# Fitting a nanobody to an acidic surface on an EVE domain

How does a binder grip a surface crowded with negative charge? This site on an EVE domain-containing protein from Chlorobiales mixes aspartates and glutamates with aromatic and aliphatic side chains. Carboxylates need polar partners in exchange for the water they shed, while nonpolar groups need a close fit.

Target sequence: MNFFLLKTEPDDYNIDALARDGETLWDGVENALALKHLRAVKKGDKCFIYHTGKEKRIVGLAEAVADASNEKDATCQLKFLEKFATPLSLAEMKNIDVFQAFELLRLPRLSVMPVPAAIVQEILKRVR

Starting nanobody: QVQLQESGGGLVQAGGSLRLSCTASGRTDSIYAMGWFRQAPGKDREFVAAIRLRSGVTDNAGSVKGRFTISRDNAKNTVYLQMNSLKPEDTAVYYCAAVEERRLLASRKYDYWGQGTQVTVSS

Modelled complex:
Amino acid sequence: MNFFLLKTEPDDYNIDALARDGETLWDGVENALALKHLRAVKKGDKCFIYHTGKEKRIVGLAEAVADASNEKDATCQLKFLEKFATPLSLAEMKNIDVFQAFELLRLPRLSVMPVPAAIVQEILKRVR
Amino acid sequence: QVQLQESGGGLVQAGGSLRLSCTASGRTDSIYAMGWFRQAPGKDREFVAAIRLRSGVTDNAGSVKGRFTISRDNAKNTVYLQMNSLKPEDTAVYYCAAVEERRLLASRKYDYWGQGTQVTVSS
């Protein structure tokens, strides 16, 4: 089981929308590296939801209910798991050593990325 | 410039079925996806189902999954919502929506909206 982080504009589609919908098809990814990461998602993998724009914070968790499609327009069906009581901001992550190598910090335009196990543990410790 | 016209709403008994239609006119070749949202009195508008017109890929809200099916007829610039096993809680105004930009099918930022069609499900 692996973890990923998925970015979304909160005015477009936010964690509350995902909670209300229950499930959604994660779609509309165009960047080649982001598509490569999305295609790597397998059934049961977890996905952190990150709100972009002015929020810039990790807000919740979803789970892949099937393997991501491997077509050129990759998609992944996700179900809502959790809205975090204490979202973790980008500003907070920048001040914590374990996050310095995290692709979220290093590649600001990347919208889908894997999250290494050490970083997963640090996120979960802080958002719960 | 896209105009959307819904039809097929009405009164139906619980357990019954209805089929909604939405026909797009105007600059229809620019449309990426079409879908349906609904709003019950006193509640926020919620996503129901959507379809990407070129690929036919669909998405449904969890509350209607397995009961509602969205489909398309691109030659007629029309999408359909087949609603089966209707429940009183499905009662709402159903709005057709269309979006030109590539977005999640469940996006809340659809560009064009119809006037809505009332669906009422009675016991």

The structures and the changes in binding are all computed, and none has been checked by experiment. Residues are numbered sequentially along each chain, not by an antibody scheme. Each mutant is built on, and compared with, the best design so far, called the reference.

## 1. Y32R and L104I

Should the Y32R/L104I mutant be considered a downgrade from the starting design?

Prediction: Yes, a large downgrade. In the reference, CDR3 residue Leu104 rests against the target's Tyr13 and Trp26, while Tyr32 in CDR1 only grazes target Asp27. The mutant cannot be placed reliably. Isoleucine's earlier branching may fit the aromatic pair poorly, but either substitution could be responsible.

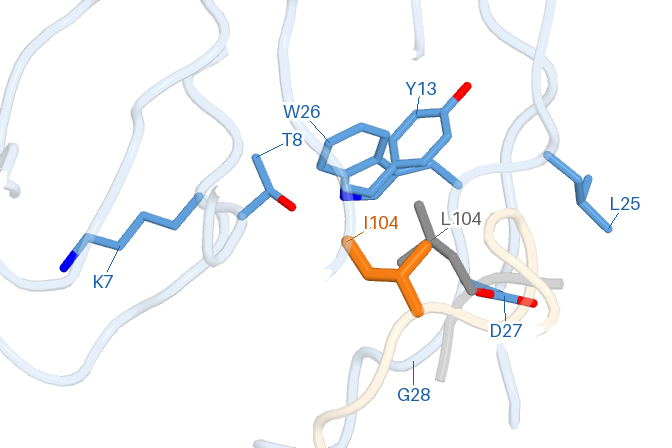
L104I near target Tyr13 and Trp26, with the old side chain gray, the new one orange and target residues blue. In every panel, a dashed line is a polar contact in that particular model; only those that persist from model to model count as bonds in the text.

## 2. R108Y

Is the interaction with the target likely to be reinforced by R108Y?

Prediction: No, likely badly undermined. Arg108 in CDR3 forms a salt bridge with target Asp21, touches target Ala17 and shares a backbone hydrogen bond with target Asp12. Neutral tyrosine cannot replace the charge pair, which may be why no convincing complex emerges.

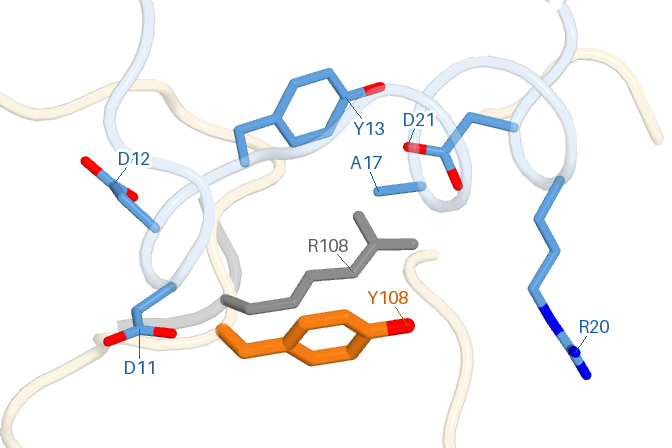
R108Y overlaid on the reference pose, near target Asp12, Ala17 and Asp21.

## 3. R102K and L104F

Does the R102K/L104F mutant look worth synthesizing for tighter binding?

Prediction: No, it probably binds far worse. Arg102 in CDR3 lies against the target's Gly28 and Glu30 and forms salt bridges with its Glu30 and Asp73. Lysine keeps the charge with fewer hydrogen-bond donors, and phenylalanine at binder position 104 might crowd target Tyr13 and Trp26. The mutant's placement is uncertain, and the two effects cannot be separated.

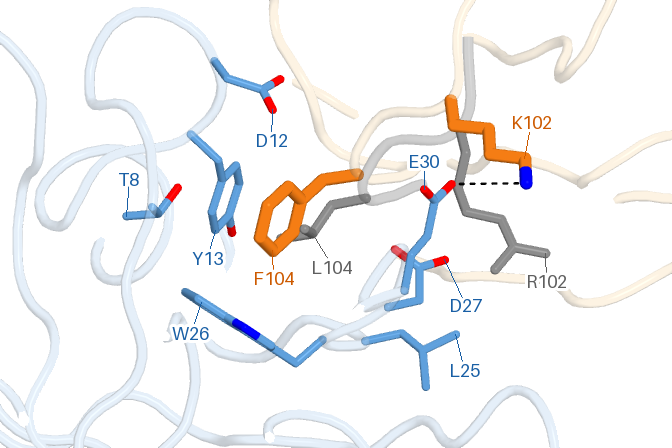
R102K and L104F with target Tyr13, Trp26 and Glu30.

## 4. S107P

Would S107P count as a step down from the reference?

Prediction: Yes, a steep one. Ser107 in CDR3 hydrogen-bonds to target Asp12, whereas the mutant has no dependable binding geometry. Proline lacks both a hydroxyl and a backbone NH, so it plausibly leaves that carboxylate short of a donor.

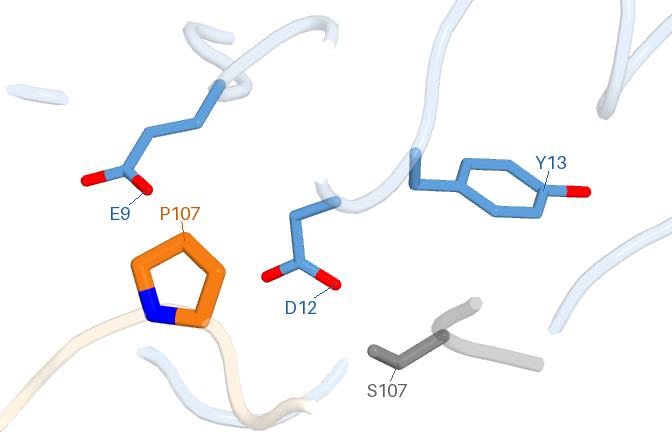
S107P superimposed on the reference pose, beside target Asp12 and Tyr13.

## 5. L105N

Is L105N expected to strengthen the interaction?

Prediction: No, it likely weakens it greatly. Leu105 in CDR3 merely brushes target Asp27, yet with asparagine the nanobody finds no clear seat. The contacts do not explain this, though leucine may help support the loop's shape.

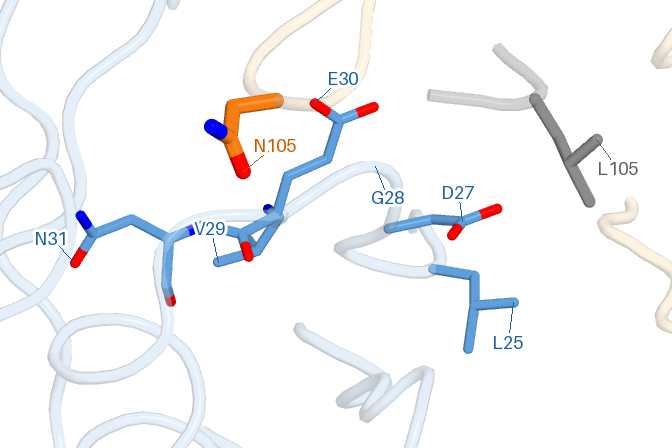
L105N laid onto the reference pose, near target Asp27 and Gly28.

## 6. D59I

If the goal is tighter binding, is D59I likely to be worth making?

Prediction: No, it probably binds much worse. Asp59 in CDR2 sits against the target's Thr24 and Leu25, hydrogen-bonding to the former and to the backbone of the latter. Isoleucine's side chain can make neither bond, a likely reason the mutant lacks a credible pose.

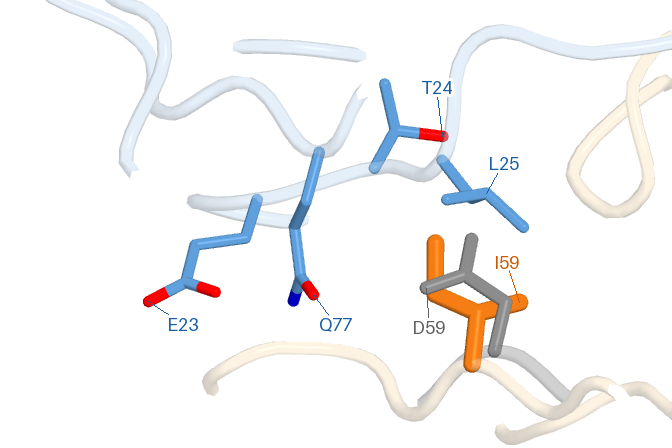
D59I beside target Thr24 and Leu25.

## 7. R108L

Should we regard R108L as a downgrade?

Prediction: Yes, a severe one. Leucine keeps some of binder Arg108's hydrocarbon bulk but gives up the salt bridge to target Asp21, and the modelled complex becomes unreliable. As with tyrosine, bulk seems a poor replacement for charge and reach.

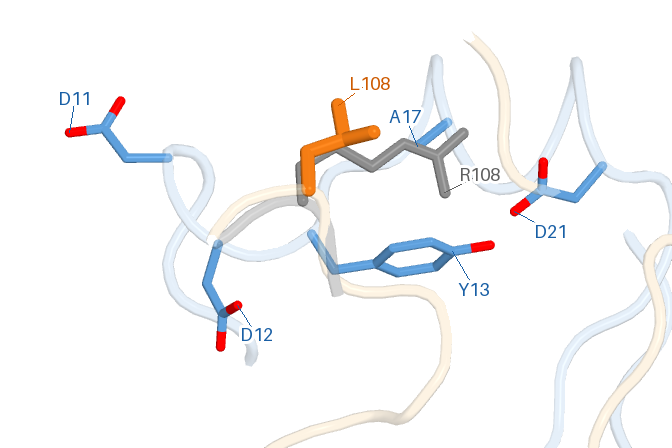
R108L with target Asp12, Ala17 and Asp21.

## 8. A106F

Is A106F likely to reinforce the interface?

Prediction: No, it likely undermines it sharply. Ala106 in CDR3 tucks against target Tyr13. Phenylalanine could in principle stack on that ring, but no trustworthy arrangement appears, suggesting too little room.

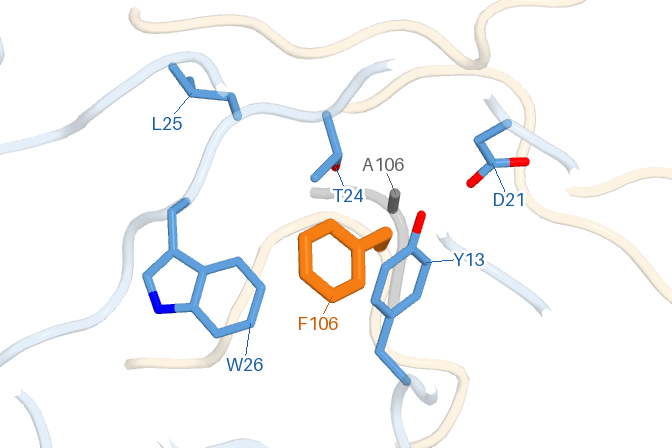
A106F near target Tyr13, Asp21 and Trp26.

## 9. R108P

Does R108P merit synthesis as a candidate for tighter binding?

Prediction: No, it probably binds far more weakly. Proline removes the binder charge that pairs with target Asp21 and may also disturb the backbone hydrogen bond to target Asp12. Like the other neutral replacements here, it leaves the pose in doubt.

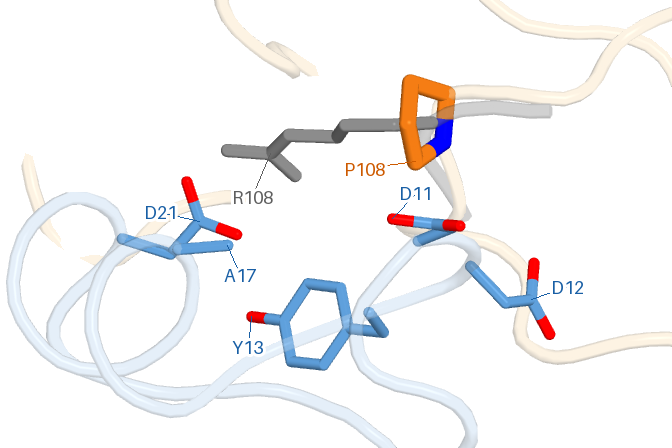
R108P near target Asp12 and Asp21.

## 10. R52N

Is the R52N mutant a downgrade from the reference?

Prediction: No, essentially a lateral move. Arg52 in CDR2 forms a salt bridge with target Asp27, while asparagine makes no lasting contact. A new backbone hydrogen bond from binder Leu105 to the same aspartate may offset the loss. The substitution is not kept, so the starting design remains the reference.

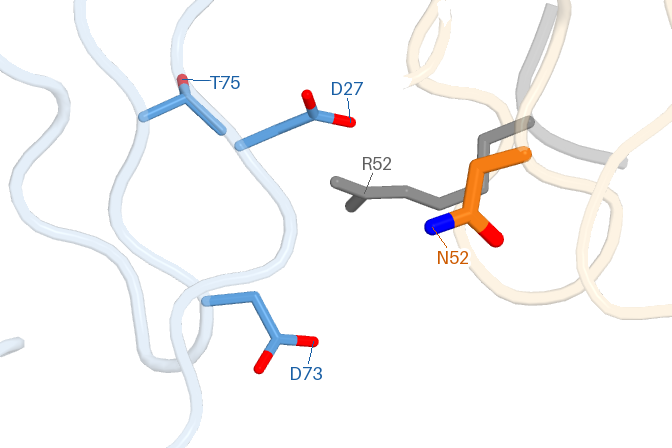
R52N with target Asp27, Asp73 and Thr75.

## 11. S55D and D59N

Are S55D and D59N together likely to reinforce the interaction?

Prediction: Yes, it is likely reinforced. In CDR2, Asn59 preserves aspartate's hydrogen bonds and packing with target Thr24 and Leu25 while shedding a negative charge, which may suit this acidic surface. Binder Ser55 has no stable contact, and its replacement Asp55 sits near target Asp73, a seemingly unfavorable pairing.

Elsewhere, binder Arg54 gains a salt bridge to target Asp73, and binder Arg102 gains hydrogen bonds to the backbone of target Gly28 and Val29. The salt bridges from binder Arg52 to target Asp27 and binder Arg102 to target Glu30 disappear, as does binder Arg108's contact with target Ala17. Neither substitution can be credited alone, and both enter the new reference.

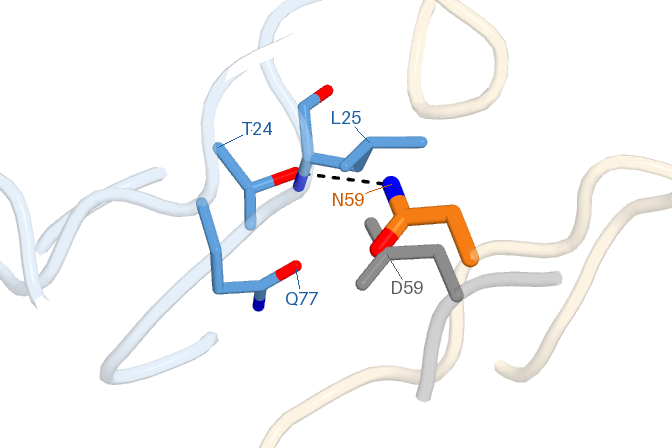
D59N beside target Thr24, Leu25 and Gln77.

## 12. L104T and S107M

Is L104T/S107M a promising mutant to synthesize for tighter binding?

Prediction: No, it probably binds far worse. Threonine offers less nonpolar surface than binder Leu104, which now meets target Tyr13, Trp26 and Asp27. Methionine lacks the hydroxyl of binder Ser107, the hydrogen-bond partner of target Asp12. Either change could explain why the mutant has no well-defined placement.

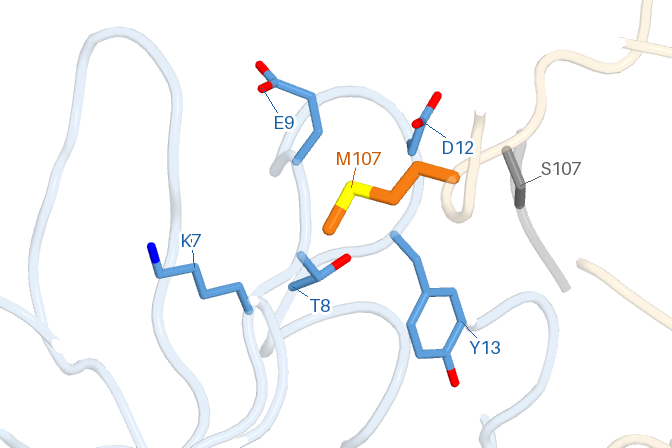
S107M overlaid on the reference pose, near target Glu9, Asp12 and Tyr13.

## 13. V57L

Should V57L be considered a downgrade?

Prediction: No, a large upgrade. Val57 in CDR2 hardly reaches target Leu25, whereas the longer leucine settles against it, presumably burying more nonpolar surface. Binder Arg52 also gains a salt bridge with target Asp73. This mutant becomes the reference.

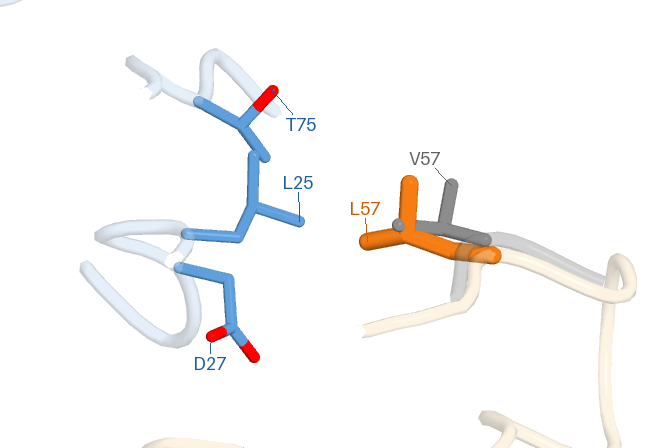
V57L with target Leu25, Asp27 and Thr75.

## 14. S107L

Is the interaction likely to be strengthened by S107L?

Prediction: No, likely much weakened. Leucine still touches target Asp12, but mere packing replaces binder Ser107's hydrogen bond. A hydrocarbon is a poor partner for a carboxylate, and the proline and methionine mutants are also consistent with a need for a small donor here.

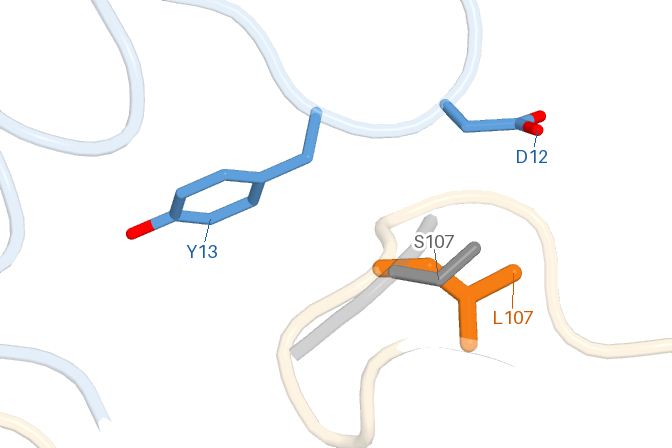
S107L beside target Asp12 and Tyr13.

## 15. A106I

Does A106I look worth making if tighter binding is the aim?

Prediction: No, it probably binds worse. Isoleucine retains alanine's contact with target Tyr13, but binder Asn59 loses its hydrogen bond and packing with target Leu25, and framework Gly62 loses its backbone hydrogen bond to target Asp21. The extra bulk may nudge the nanobody out of position, in keeping with A106F.

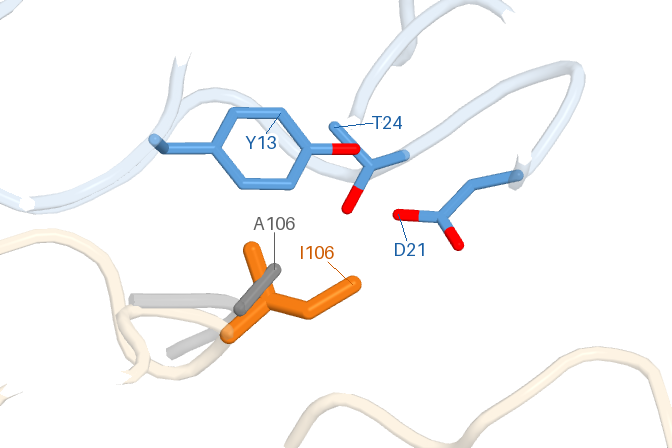
A106I near target Tyr13, Asp21 and Thr24.

## 16. L57M and L105N

Would L57M/L105N be a step down from the reference?

Prediction: Yes, a large one. In the reference, binder Leu57 contacts target Leu25, and binder Leu105 leans on target Asp27 with a backbone hydrogen bond. The mutant yields no reliable complex. Because L105N alone fares badly in the starting design, this says little about methionine at position 57.

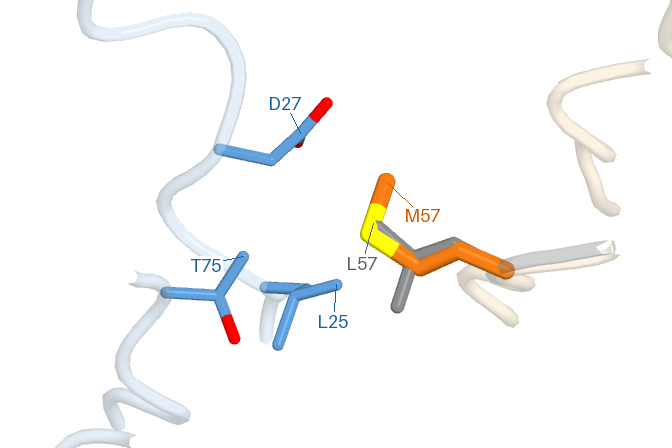
L57M superimposed on the reference pose, near target Leu25 and Asp27.

## What does this target want from a binder?

The best design carries S55D, V57L and D59N. Its interface is modelled with confidence, and it is predicted to bind far better than the starting nanobody.

Final sequence: QVQLQESGGGLVQAGGSLRLSCTASGRTDSIYAMGWFRQAPGKDREFVAAIRLRDGLTNNAGSVKGRFTISRDNAKNTVYLQMNSLKPEDTAVYYCAAVEERRLLASRKYDYWGQGTQVTVSS

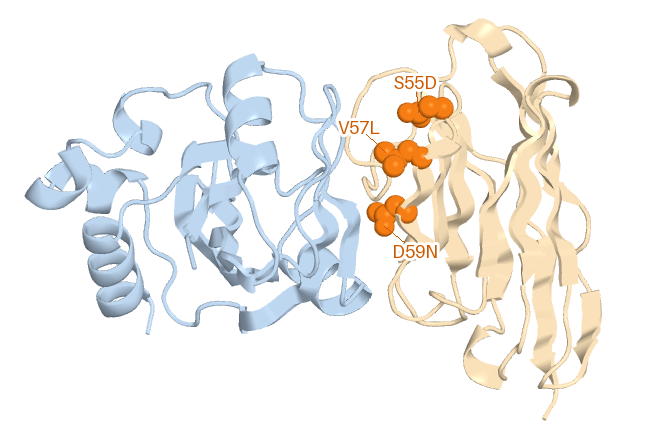
The final complex, with the target pale blue, the binder pale orange and the S55D, V57L and D59N side chains as orange spheres.

In CDR2, the predictions favor leucine at 57, long enough to reach target Leu25, and a polar side chain at 59 that hydrogen-bonds along target Thr24 and Leu25. Asn59 serves well, although its benefit is seen only alongside Asp55.

In CDR3, they favor the original residues: a small Ala106 against target Tyr13, a Ser107 donor for target Asp12, Leu105 beside target Asp27, and a positive Arg108, which pairs with target Asp11 in the final model. Leu104 covers target Tyr13 and Trp26, though it is varied only in double mutants. Around these, binder Arg52, Arg54 and Arg102 pair with target Asp73, binder Arg103 with target Asp12, and framework Lys65 with target Glu23.

The predictions argue against bulk at binder position 106, asparagine at 105, a hydrocarbon at 59, and removing the hydroxyl at 107 or the charge at 108. They favor adding nonpolar surface where it meets a nonpolar partner, while keeping donors and positive charges opposite the target's carboxylates.